Biochemist: The target is a Viridibacillus protein with a restriction system Mrr-like N-terminal domain, and the binder is an antibody Fv.

Target: MSNVNVVTPEVGLPERKIITNRLFEFLYLKERQVPIQDVYTAMANVFQLTTAQQKLTLKSGASLFENEVRNAHTELKKKEYTTSTAKRGFWSISEKGKKVYLHSRLKKFN

Starting Fv: VH: EVQLLESGGGLVQPGGSLRLSCAASGFTSSNYLMSWVRQAPGKGLEWVSAIDPDDGDTYYADSVKGRFTISRDNSKNTLYLQMNSLRAEDTAVYYCAKLSVALEYWGQGTLVTVSS VL: DIQMTQSPSSLSASVGDRVTITCRASQSIASYLNWYQQKPGKAPKLLIYAAGNLHSGVPSRFSGSGSGTDFTLTISSLQPEDFATYYCQQDNYLTIITFGQGTKVEIK

Co-folded model of the target and the binder:
Amino acid sequence: MSNVNVVTPEVGLPERKIITNRLFEFLYLKERQVPIQDVYTAMANVFQLTTAQQKLTLKSGASLFENEVRNAHTELKKKEYTTSTAKRGFWSISEKGKKVYLHSRLKKFN
Amino acid sequence: EVQLLESGGGLVQPGGSLRLSCAASGFTSSNYLMSWVRQAPGKGLEWVSAIDPDDGDTYYADSVKGRFTISRDNSKNTLYLQMNSLRAEDTAVYYCAKLSVALEYWGQGTLVTVSS
Amino acid sequence: DIQMTQSPSSLSASVGDRVTITCRASQSIASYLNWYQQKPGKAPKLLIYAAGNLHSGVPSRFSGSGSGTDFTLTISSLQPEDFATYYCQQDNYLTIITFGQGTKVEIK
């Protein structure tokens, strides 16, 4: 219902745009920079990924889910919703991102 | 250090007006949803008004709509609440608060007493 | 409007007790539920945001849980400084923020 992001065992990984929206919300709620490994763990928990889903890989051997999370972050960064000044290995919401997120929440029911 | 300092409270007769101010420091208030929240003596918290950080749209609780006006002066990093047509039930401590993930920083409050 | 109902309205407890306060929303607010502590003569202080996220500087004995309509604030071992009034607050709808009526925690 309100949790449209739940992934079932018979479905692959969530769509990129859903991952991007949940990543934006997660970084907004943290207010400070977050280690990227902690973001991967948090996103896997948000989507209730099974061990099998987390073990899906690209041909290179890299995690498919983590790659999708990185691509979601790239989308946010292109819009300047995450900062380029975060410590290496960390992601952080930008001041612009906070403002945009608050505005979107104000308008979602009017 | 984030600080919010309310001022402008006092005693006023029913039908009167007051203007409250909230001076913000340690952050740029125009980047956040700034709100007024009030608390009548011995009662709980009641949200009053907010201003959108992006487009400046204003929002009001039904109990104050048409009588109160929230505004800001970005050059002074200051939030205002113009209160007109005051009623006894408007008697409360008025807090300004900064909303980000929640109402995380509050001022100390300023008391408004509406009494004959 | 979203009505927020806290339970109990008041309670008496001793230092070291586990205290549980509940908050029920009249309709789903997903996880947009915050908890505040207020002591007499002071402004409210944020404890927990988005149901279970501990605000910076808040002791780990405070925790929150729940989603949808039913939420819980827990103090695992009550301390002398925790005697206060606690409010839940929803902000799923930022244009209509609502608070619970409060729960007063008193010394037994």
């Amino acid at each position: 219902m309100s949790n449209v992001n739940v992934v079932t065992p018979e479905v692959g990984l969530p769509e990129r745009k859903i991952i991007t929206n949940r990543l934006f919300e997660f970084l907004y709620l943290k207010e400070r920079q977050v280690p990227i490994q902690d973001v991967y763990t948090a996103m896997a928990n948000v989507f209730q990924l099974t061990t099998a889903q987390q073990k899906l890989t690209l041909k290179s051997g890299a995690s498919l889910f983590e790659n999708e999370v990185r691509n979601a972050h790239t989308e946010l960064k292109k819009k300047e919703y995450t900062t380029s000044t975060a410590k290496r290995g960390f992601w952080s919401i930008s001041e612009k991102g906070k403002k945009v997120y608050l505005h979107s929440r104000l308008k979602k029911f009017n | 250090e984030v600080q919010l300092l309310e001022s402008g409270g006092g005693l006023v007769q029913p039908g009167g007006s007051l203007r409250l101010s909230c001076a913000a420091s340690g952050f740029t208030s125009s980047n956040y949803l700034m709100s007024w929240v009030r608390q009548a003596p011995g009662k709980g918290l009641e949200w009053v008004s907010a201003i959108d950080p992006d487009d400046g749209d204003t929002y009001y609780a039904d109990s104050v709509k048409g009588r109160f006006t929230i505004s800001r002066d970005n050059s002074k990093n200051t939030l205002y609440l113009q209160m007109n047509s005051l009623r006894a039930e408007d008697t409360a401590v008025y807090y300004c608060a900064k909303l980000s993930v929640a109402l995380e920083y509050w001022g100390q409050g300023t008391l408004v007493t509406v009494s004959s | 409007d979203i009505q927020m109902t806290q339970s109990p309205s008041s309670l008496s407890a001793s230092v070291g007790d586990r205290v549980t306060i509940t908050c029920r929303a009249s309709q789903s607010i997903a996880s947009y539920l915050n908890w505040y502590q207020q002591k007499p003569g002071k402004a409210p202080k944020l404890l927990i945001y988005a149901a279970g996220n501990l605000h910076s500087g808040v002791p780990s004995r405070f925790s929150g849980s729940g989603s949808g309509t039913d939420f819980t604030l827990t103090i695992s071992s009550l301390q002398p400084e925790d005697f206060a009034t606690y409010y839940c607050q929803q902000d799923n709808y930022l244009t209509i923020i609502t608070f619970g009526q409060g729960t007063k925690v008193e010394i037994k």

How does it sit?

Structural biologist: Mostly against helices. Numbering is sequential, with H: and L: marking the antibody chains and target residues unprefixed. Heavy-chain aspartates pair with Lys107, H:Leu33 lies against Leu106, and CDR-H3 meets Tyr28, Leu29 and Glu31. The light chain reaches Leu29, Arg105 and Phe109. All structures and binding effects here are computed, with no experimental test.

Biochemist: Tighter or looser binding after H:L33F/H:Y59Q?

Structural biologist: Looser, by prediction. Both original residues touch Leu106, and H:Tyr59 hydrogen-bonds to Lys107. Phenylalanine may crowd that spot, but the variant's pose is too uncertain to tell.

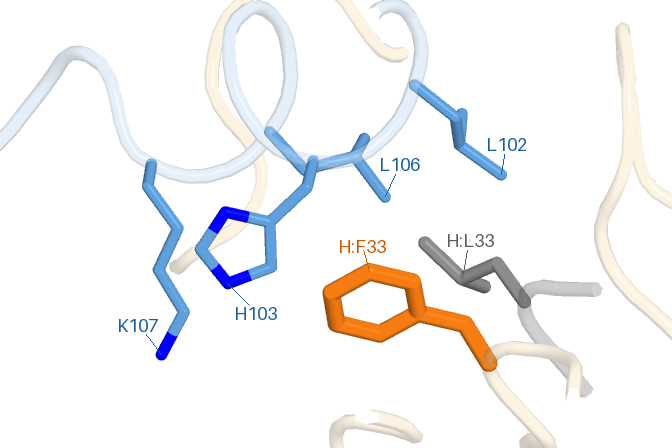
H:L33F near Leu106, with the old side chain gray, the new one orange and target residues blue. The close-ups each come from a single predicted structure, whose polar contacts are dashed; only those that persist from model to model count as bonds in the text.

Biochemist: How would binding shift with H:L33Q/H:D55F?

Structural biologist: It would likely weaken sharply. Glutamine puts a polar group where leucine meets Leu106, and phenylalanine cannot replace H:Asp55's salt bridge to Lys107. Either could matter; no reliable pose emerges.

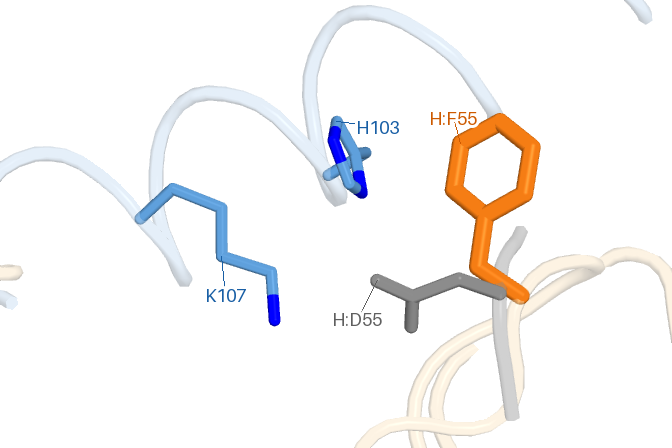
H:D55F overlaid on the earlier pose, beside His103 and Lys107.

Biochemist: True or false: H:L33F/L:N92Q would favor binding.

Structural biologist: False; it is predicted to disfavor binding. The Leu106 contact and L:Asn92's hydrogen bond to Lys108 are at stake, and placement is again uncertain. Every H:Leu33 replacement fares worse, suggesting leucine fits, though none comes alone.

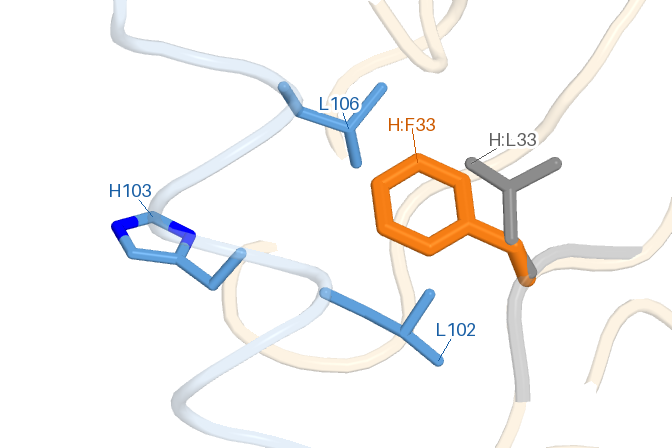
H:L33F overlaid on the earlier pose, near Leu102, His103 and Leu106.

Biochemist: What is the expected outcome of L:D91S/L:Y93N?

Structural biologist: Probably much improved binding, making this the template, the design we build on. In CDR-L3, L:Ser91 gives up the salt bridge to Arg105 but keeps the backbone hydrogen bond, and L:Asn93 still touches Phe109. L:Asn92 gains a backbone bond to Arg105 and H:Tyr59 a bond to Asn110, while bonds to Tyr101 and Leu29 disappear. Smaller side chains may let the loop settle better.

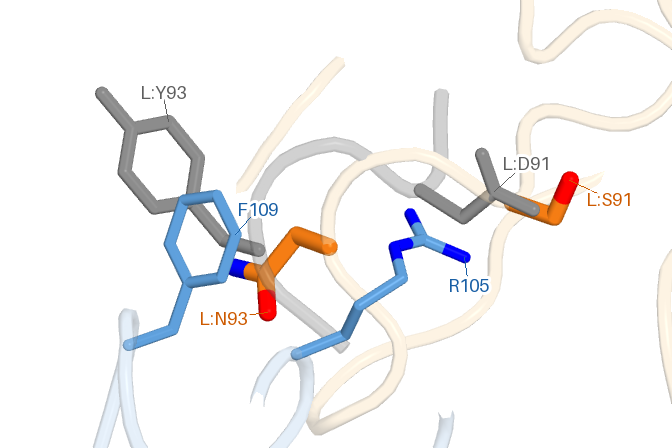
L:D91S/L:Y93N with Arg105 and Phe109.

Biochemist: Does binding survive H:D55P/H:Y59H/L:Y32D intact?

Structural biologist: No, it weakens greatly in the model. L:Asp32 gains a salt bridge to Arg105 but loses tyrosine's Glu25 bond and Leu29 packing. H:Pro55 and H:His59 only graze the target, and H:Asp52 loses its hold too, so several links to Lys107 vanish together.

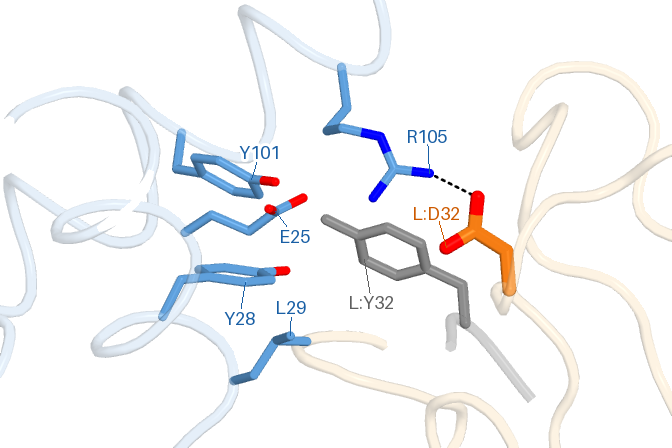
L:Y32D among Glu25, Leu29 and Arg105.

Biochemist: So if I introduce H:S100T/L:N92Y, does binding go down?

Structural biologist: No, the prediction goes up, and this becomes the template. H:Thr100 keeps the backbone bond to Tyr28 but drops serine's bond to Glu31. L:Tyr92 keeps its backbone bond to Arg105 and adds packing against Arg105 and Phe109. A ring suits those broad side chains and may outweigh the loss, though the mutations aren't separated.

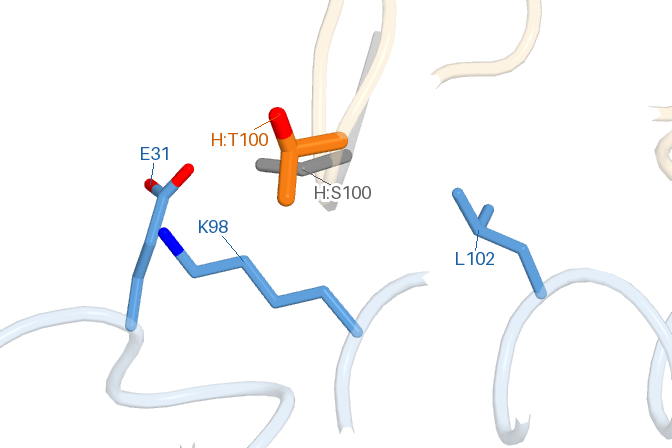
H:S100T near Glu31, Lys98 and Leu102.

Biochemist: Tighter or looser with L:Y32A/L:N93D?

Structural biologist: Much looser, the model says, with no dependable pose. Alanine removes a tyrosine that bonds to Glu25 and Tyr101 and rests against Leu29 and Arg105. Aspartate also puts a charge beside nonpolar Phe109.

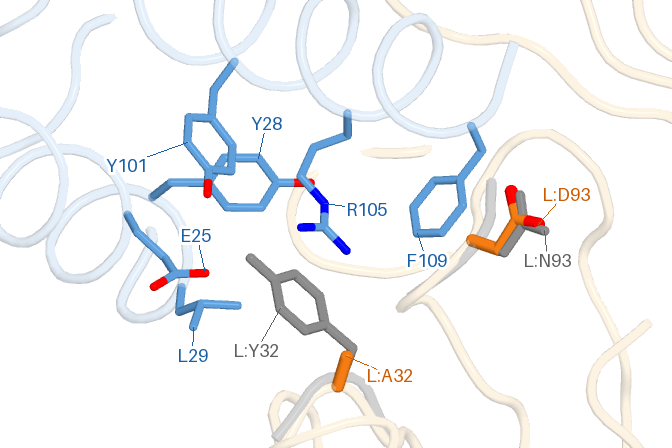
L:Y32A/L:N93D overlaid on the earlier pose, with Glu25, Tyr101, Arg105 and Phe109.

Biochemist: How would binding shift with H:N31D/H:P53L/L:N53F?

Structural biologist: It would likely weaken a lot. L:Phe53 trades a hydrogen bond to Lys30 for packing against Phe26, Leu29 and Lys30. Meanwhile H:Asp31 loses a faint touch on Lys99, H:Leu53 loses proline's contacts with Lys99 and Leu102, and H:Asp52's Lys107 salt bridge breaks. The heavy-chain losses may dominate.

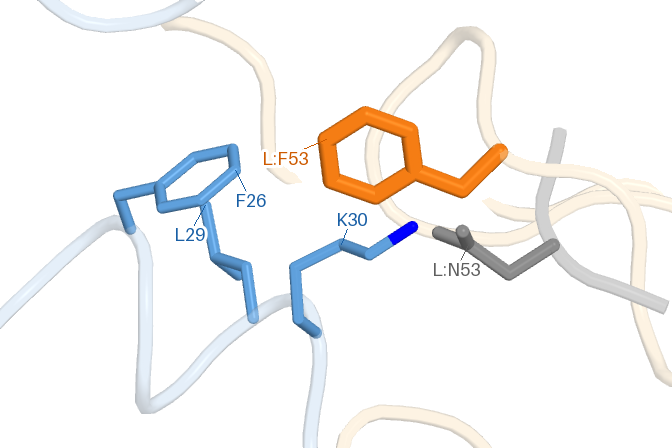
L:N53F beside Phe26, Leu29 and Lys30.

Biochemist: True or false: H:N31D/L:I97L would favor binding.

Structural biologist: False; predicted binding falls, even though H:Asp31 now forms a salt bridge with Lys99. Neither residue at L:97 steadily contacts the target. Contacts with His103 and Leu106 are lost elsewhere, but the cause is unclear.

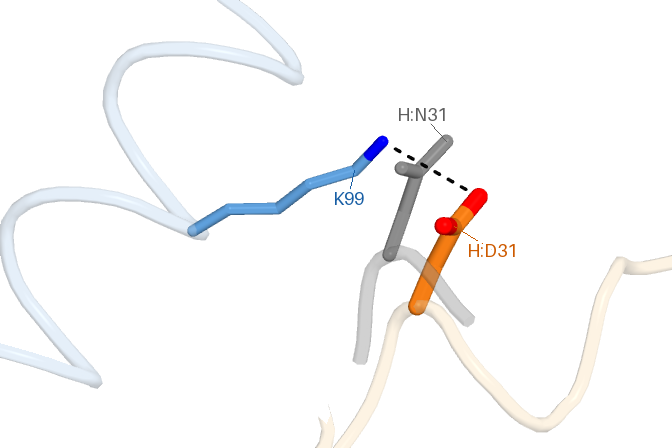
H:N31D beside Lys99.

Biochemist: What should I expect from L:N53R/L:N93K?

Structural biologist: Probably greatly diminished binding. The asparagines bond to Lys30 and touch Phe109. Their replacements bring positive charge toward a surface rich in lysine and arginine, so repulsion is plausible, although the pose is unresolved.

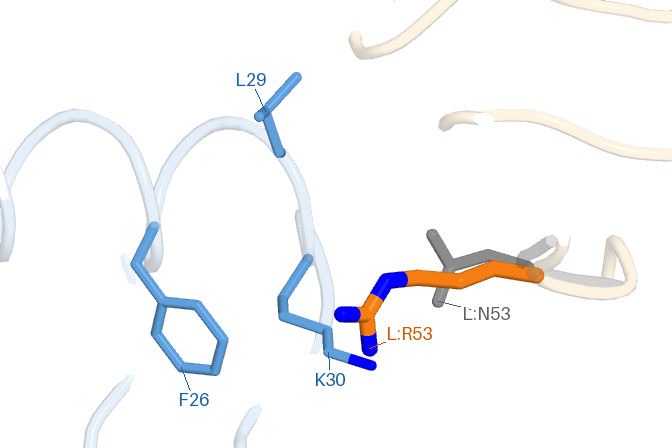
L:N53R overlaid on the earlier pose, near Phe26, Leu29 and Lys30.

Biochemist: Does binding survive H:V101M/L:T95M intact?

Structural biologist: No, it is predicted to weaken substantially. H:Met101 meets the same Tyr28, Leu29 and Glu31 as valine, while L:Met95 trades Leu106 for Phe109 and Asn110. H:Tyr59 loses its bonds to Lys107 and Asn110, perhaps displaced by the extra bulk.

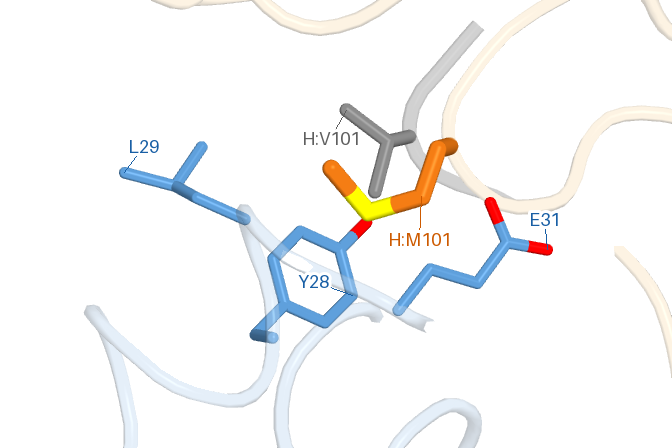
H:V101M against Tyr28, Leu29 and Glu31.

Biochemist: If I introduce L:Y49L/L:A50F, does binding go down?

Structural biologist: Yes, it drops steeply in the model. Leucine cannot make framework L:Tyr49's hydrogen bond to the Lys30 backbone and only brushes Leu29. L:Phe50 touches Leu29, as alanine does. H:Asp52 also loses His103, Leu106 and Lys107, suggesting the disturbance spreads across the interface.

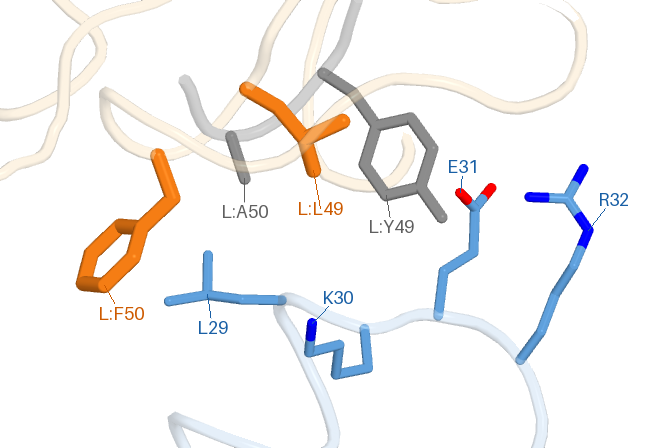
L:Y49L/L:A50F near Leu29 and Lys30.

Biochemist: Tighter or looser after H:D52S/H:P53L/L:N93Y?

Structural biologist: Far looser, as predicted without a trustworthy pose. Serine removes the carboxylate that engages His103 and Lys107, leucine replaces the proline against Lys99 and Leu102, and tyrosine restores bulk beside Phe109. Their effects can't be disentangled.

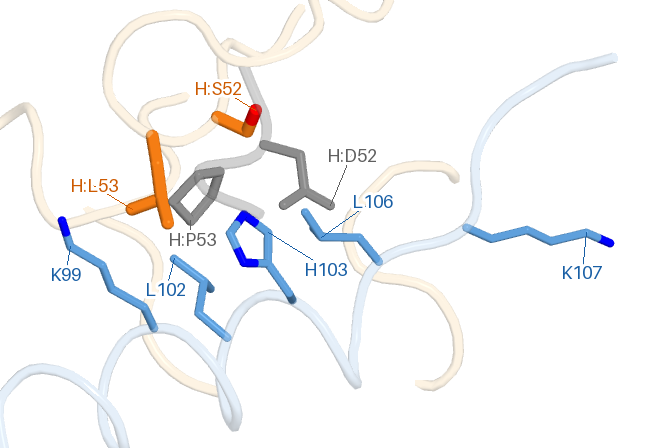
H:D52S/H:P53L near Leu102, His103 and Lys107.

Biochemist: How would binding shift with H:P53L/L:A30I/L:N53F?

Structural biologist: It would probably strengthen, and this becomes the template. The pose shifts, and L:Phe53 exchanges the Lys30 bond for a largely hydrophobic patch formed by Arg22, Phe26, Ala42, Met43 and Val46. H:Asn31 gains hydrogen bonds to Tyr28 and Glu95, while H:Asp52 lets go of Leu106 and Lys107. Neither H:Leu53 nor L:Ile30 makes steady contact. The earlier H:P53L/L:N53F variant had H:N31D instead of L:A30I, so the benefit seems to depend on keeping H:Asn31, adding L:Ile30, or both.

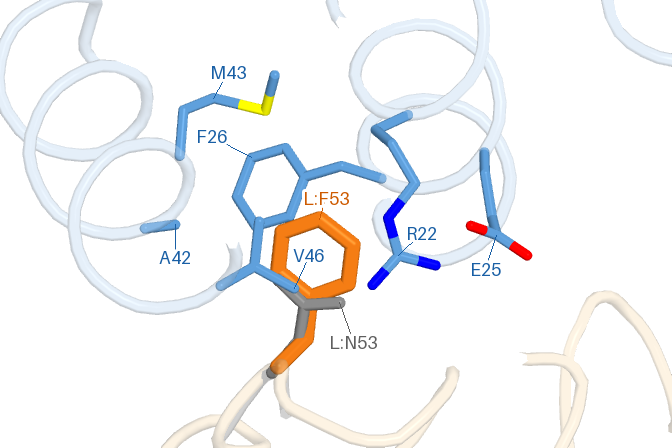
L:N53F with Arg22, Phe26, Met43 and Val46, the old binder overlaid on the new pose.

Biochemist: True or false: L:S31V/L:T95A would favor binding.

Structural biologist: False; it is expected to disfavor binding. L:Val31 touches Arg22 but lacks serine's hydroxyl to bond with it. L:Ala95 loses threonine's faint contacts with Phe109 and Asn110. The missing hydrogen bond seems the likelier cost.

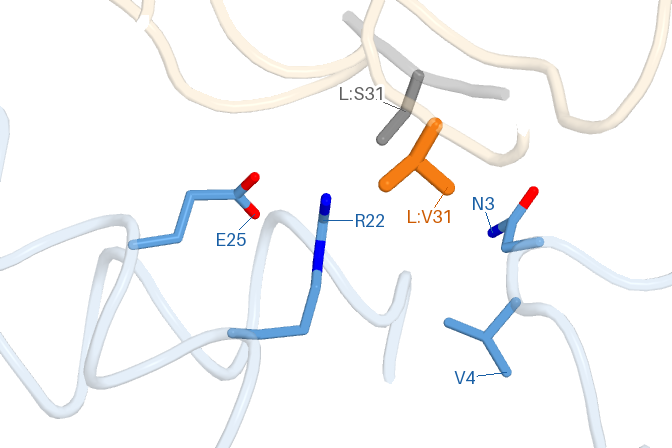
L:S31V near Arg22 and Glu25.

Biochemist: What is the expected outcome of H:N31D/H:D52W?

Structural biologist: Probably much weaker binding, with no convincing placement. H:Asn31 bonds to Glu95 in the template, and aspartate there could repel it. Tryptophan replaces H:Asp52's bond to His103 with considerable bulk.

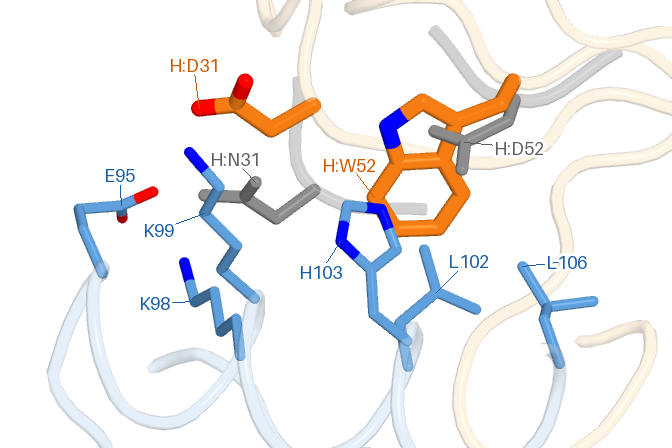
H:N31D/H:D52W overlaid on the earlier pose, near Glu95, Lys99 and His103.

Biochemist: Does binding survive H:D52N/L:Y49L intact?

Structural biologist: No, the modeled binding weakens markedly. Despite its similar size, H:Asn52 loses the His103 bond and only skims Leu102 and Leu106. L:Leu49 keeps Leu29 but loses tyrosine's contact with Phe26, and H:Leu33 slips off Leu106.

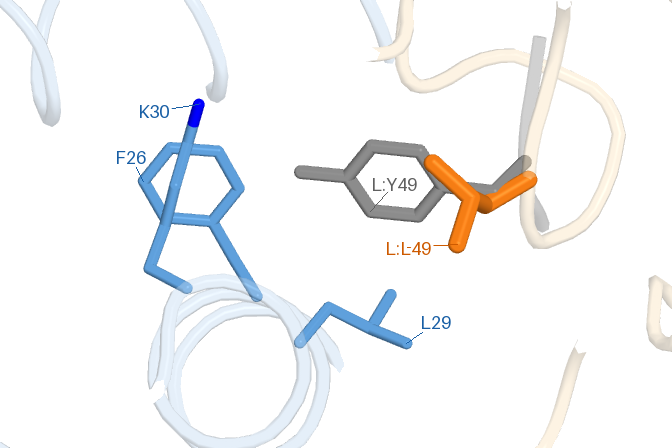
L:Y49L near Phe26 and Leu29.

Biochemist: Which design comes out best overall?

Structural biologist: The one carrying H:P53L/H:S100T and L:A30I/L:N53F/L:D91S/L:N92Y/L:Y93N. It has a confidently modeled interface and is predicted to bind far better than the start.

Final Fv: VH: EVQLLESGGGLVQPGGSLRLSCAASGFTSSNYLMSWVRQAPGKGLEWVSAIDLDDGDTYYADSVKGRFTISRDNSKNTLYLQMNSLRAEDTAVYYCAKLTVALEYWGQGTLVTVSS VL: DIQMTQSPSSLSASVGDRVTITCRASQSIISYLNWYQQKPGKAPKLLIYAAGFLHSGVPSRFSGSGSGTDFTLTISSLQPEDFATYYCQQSYNLTIITFGQGTKVEIK

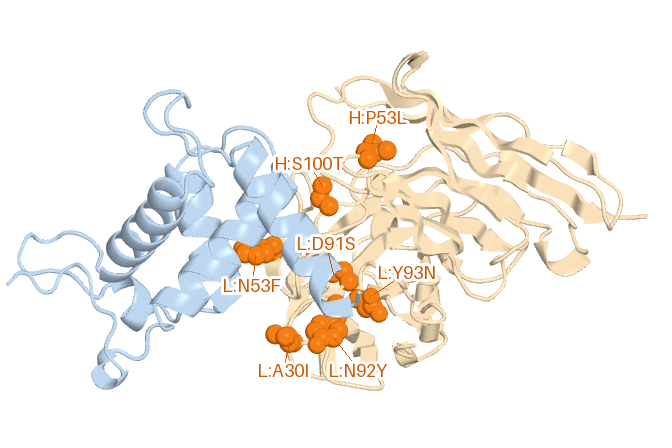
The final complex, with the target pale blue, the binder pale orange and side chains that differ from the start as orange spheres.

Biochemist: What does this target want from a binder?

Structural biologist: The predictions favor aromatic cover in two regions: L:Tyr49 and L:Phe53 around Phe26 and its hydrophobic neighbors, and L:Tyr32 and L:Tyr92 around Arg105 and Phe109. Modest aliphatic side chains fill in, with H:Val101 against Tyr28 and Leu29, and H:Leu33 and L:Leu94 against Leu106. Hydrogen bonds come from H:Asn31 to Glu95, H:Asp52 to His103 and L:Ser31 to Arg22, with small neutral residues favored at L:91 and L:93.

They disfavor removing the tyrosines at L:32 and L:49, replacing H:Asp52, enlarging H:33, H:101 or L:50, and adding positive charge at L:53 and L:93. Nor is a salt bridge enough by itself: variants gaining one through H:Asp31 or L:Asp32 fare worse. Since every variant combines mutations, these single-position preferences remain inferences.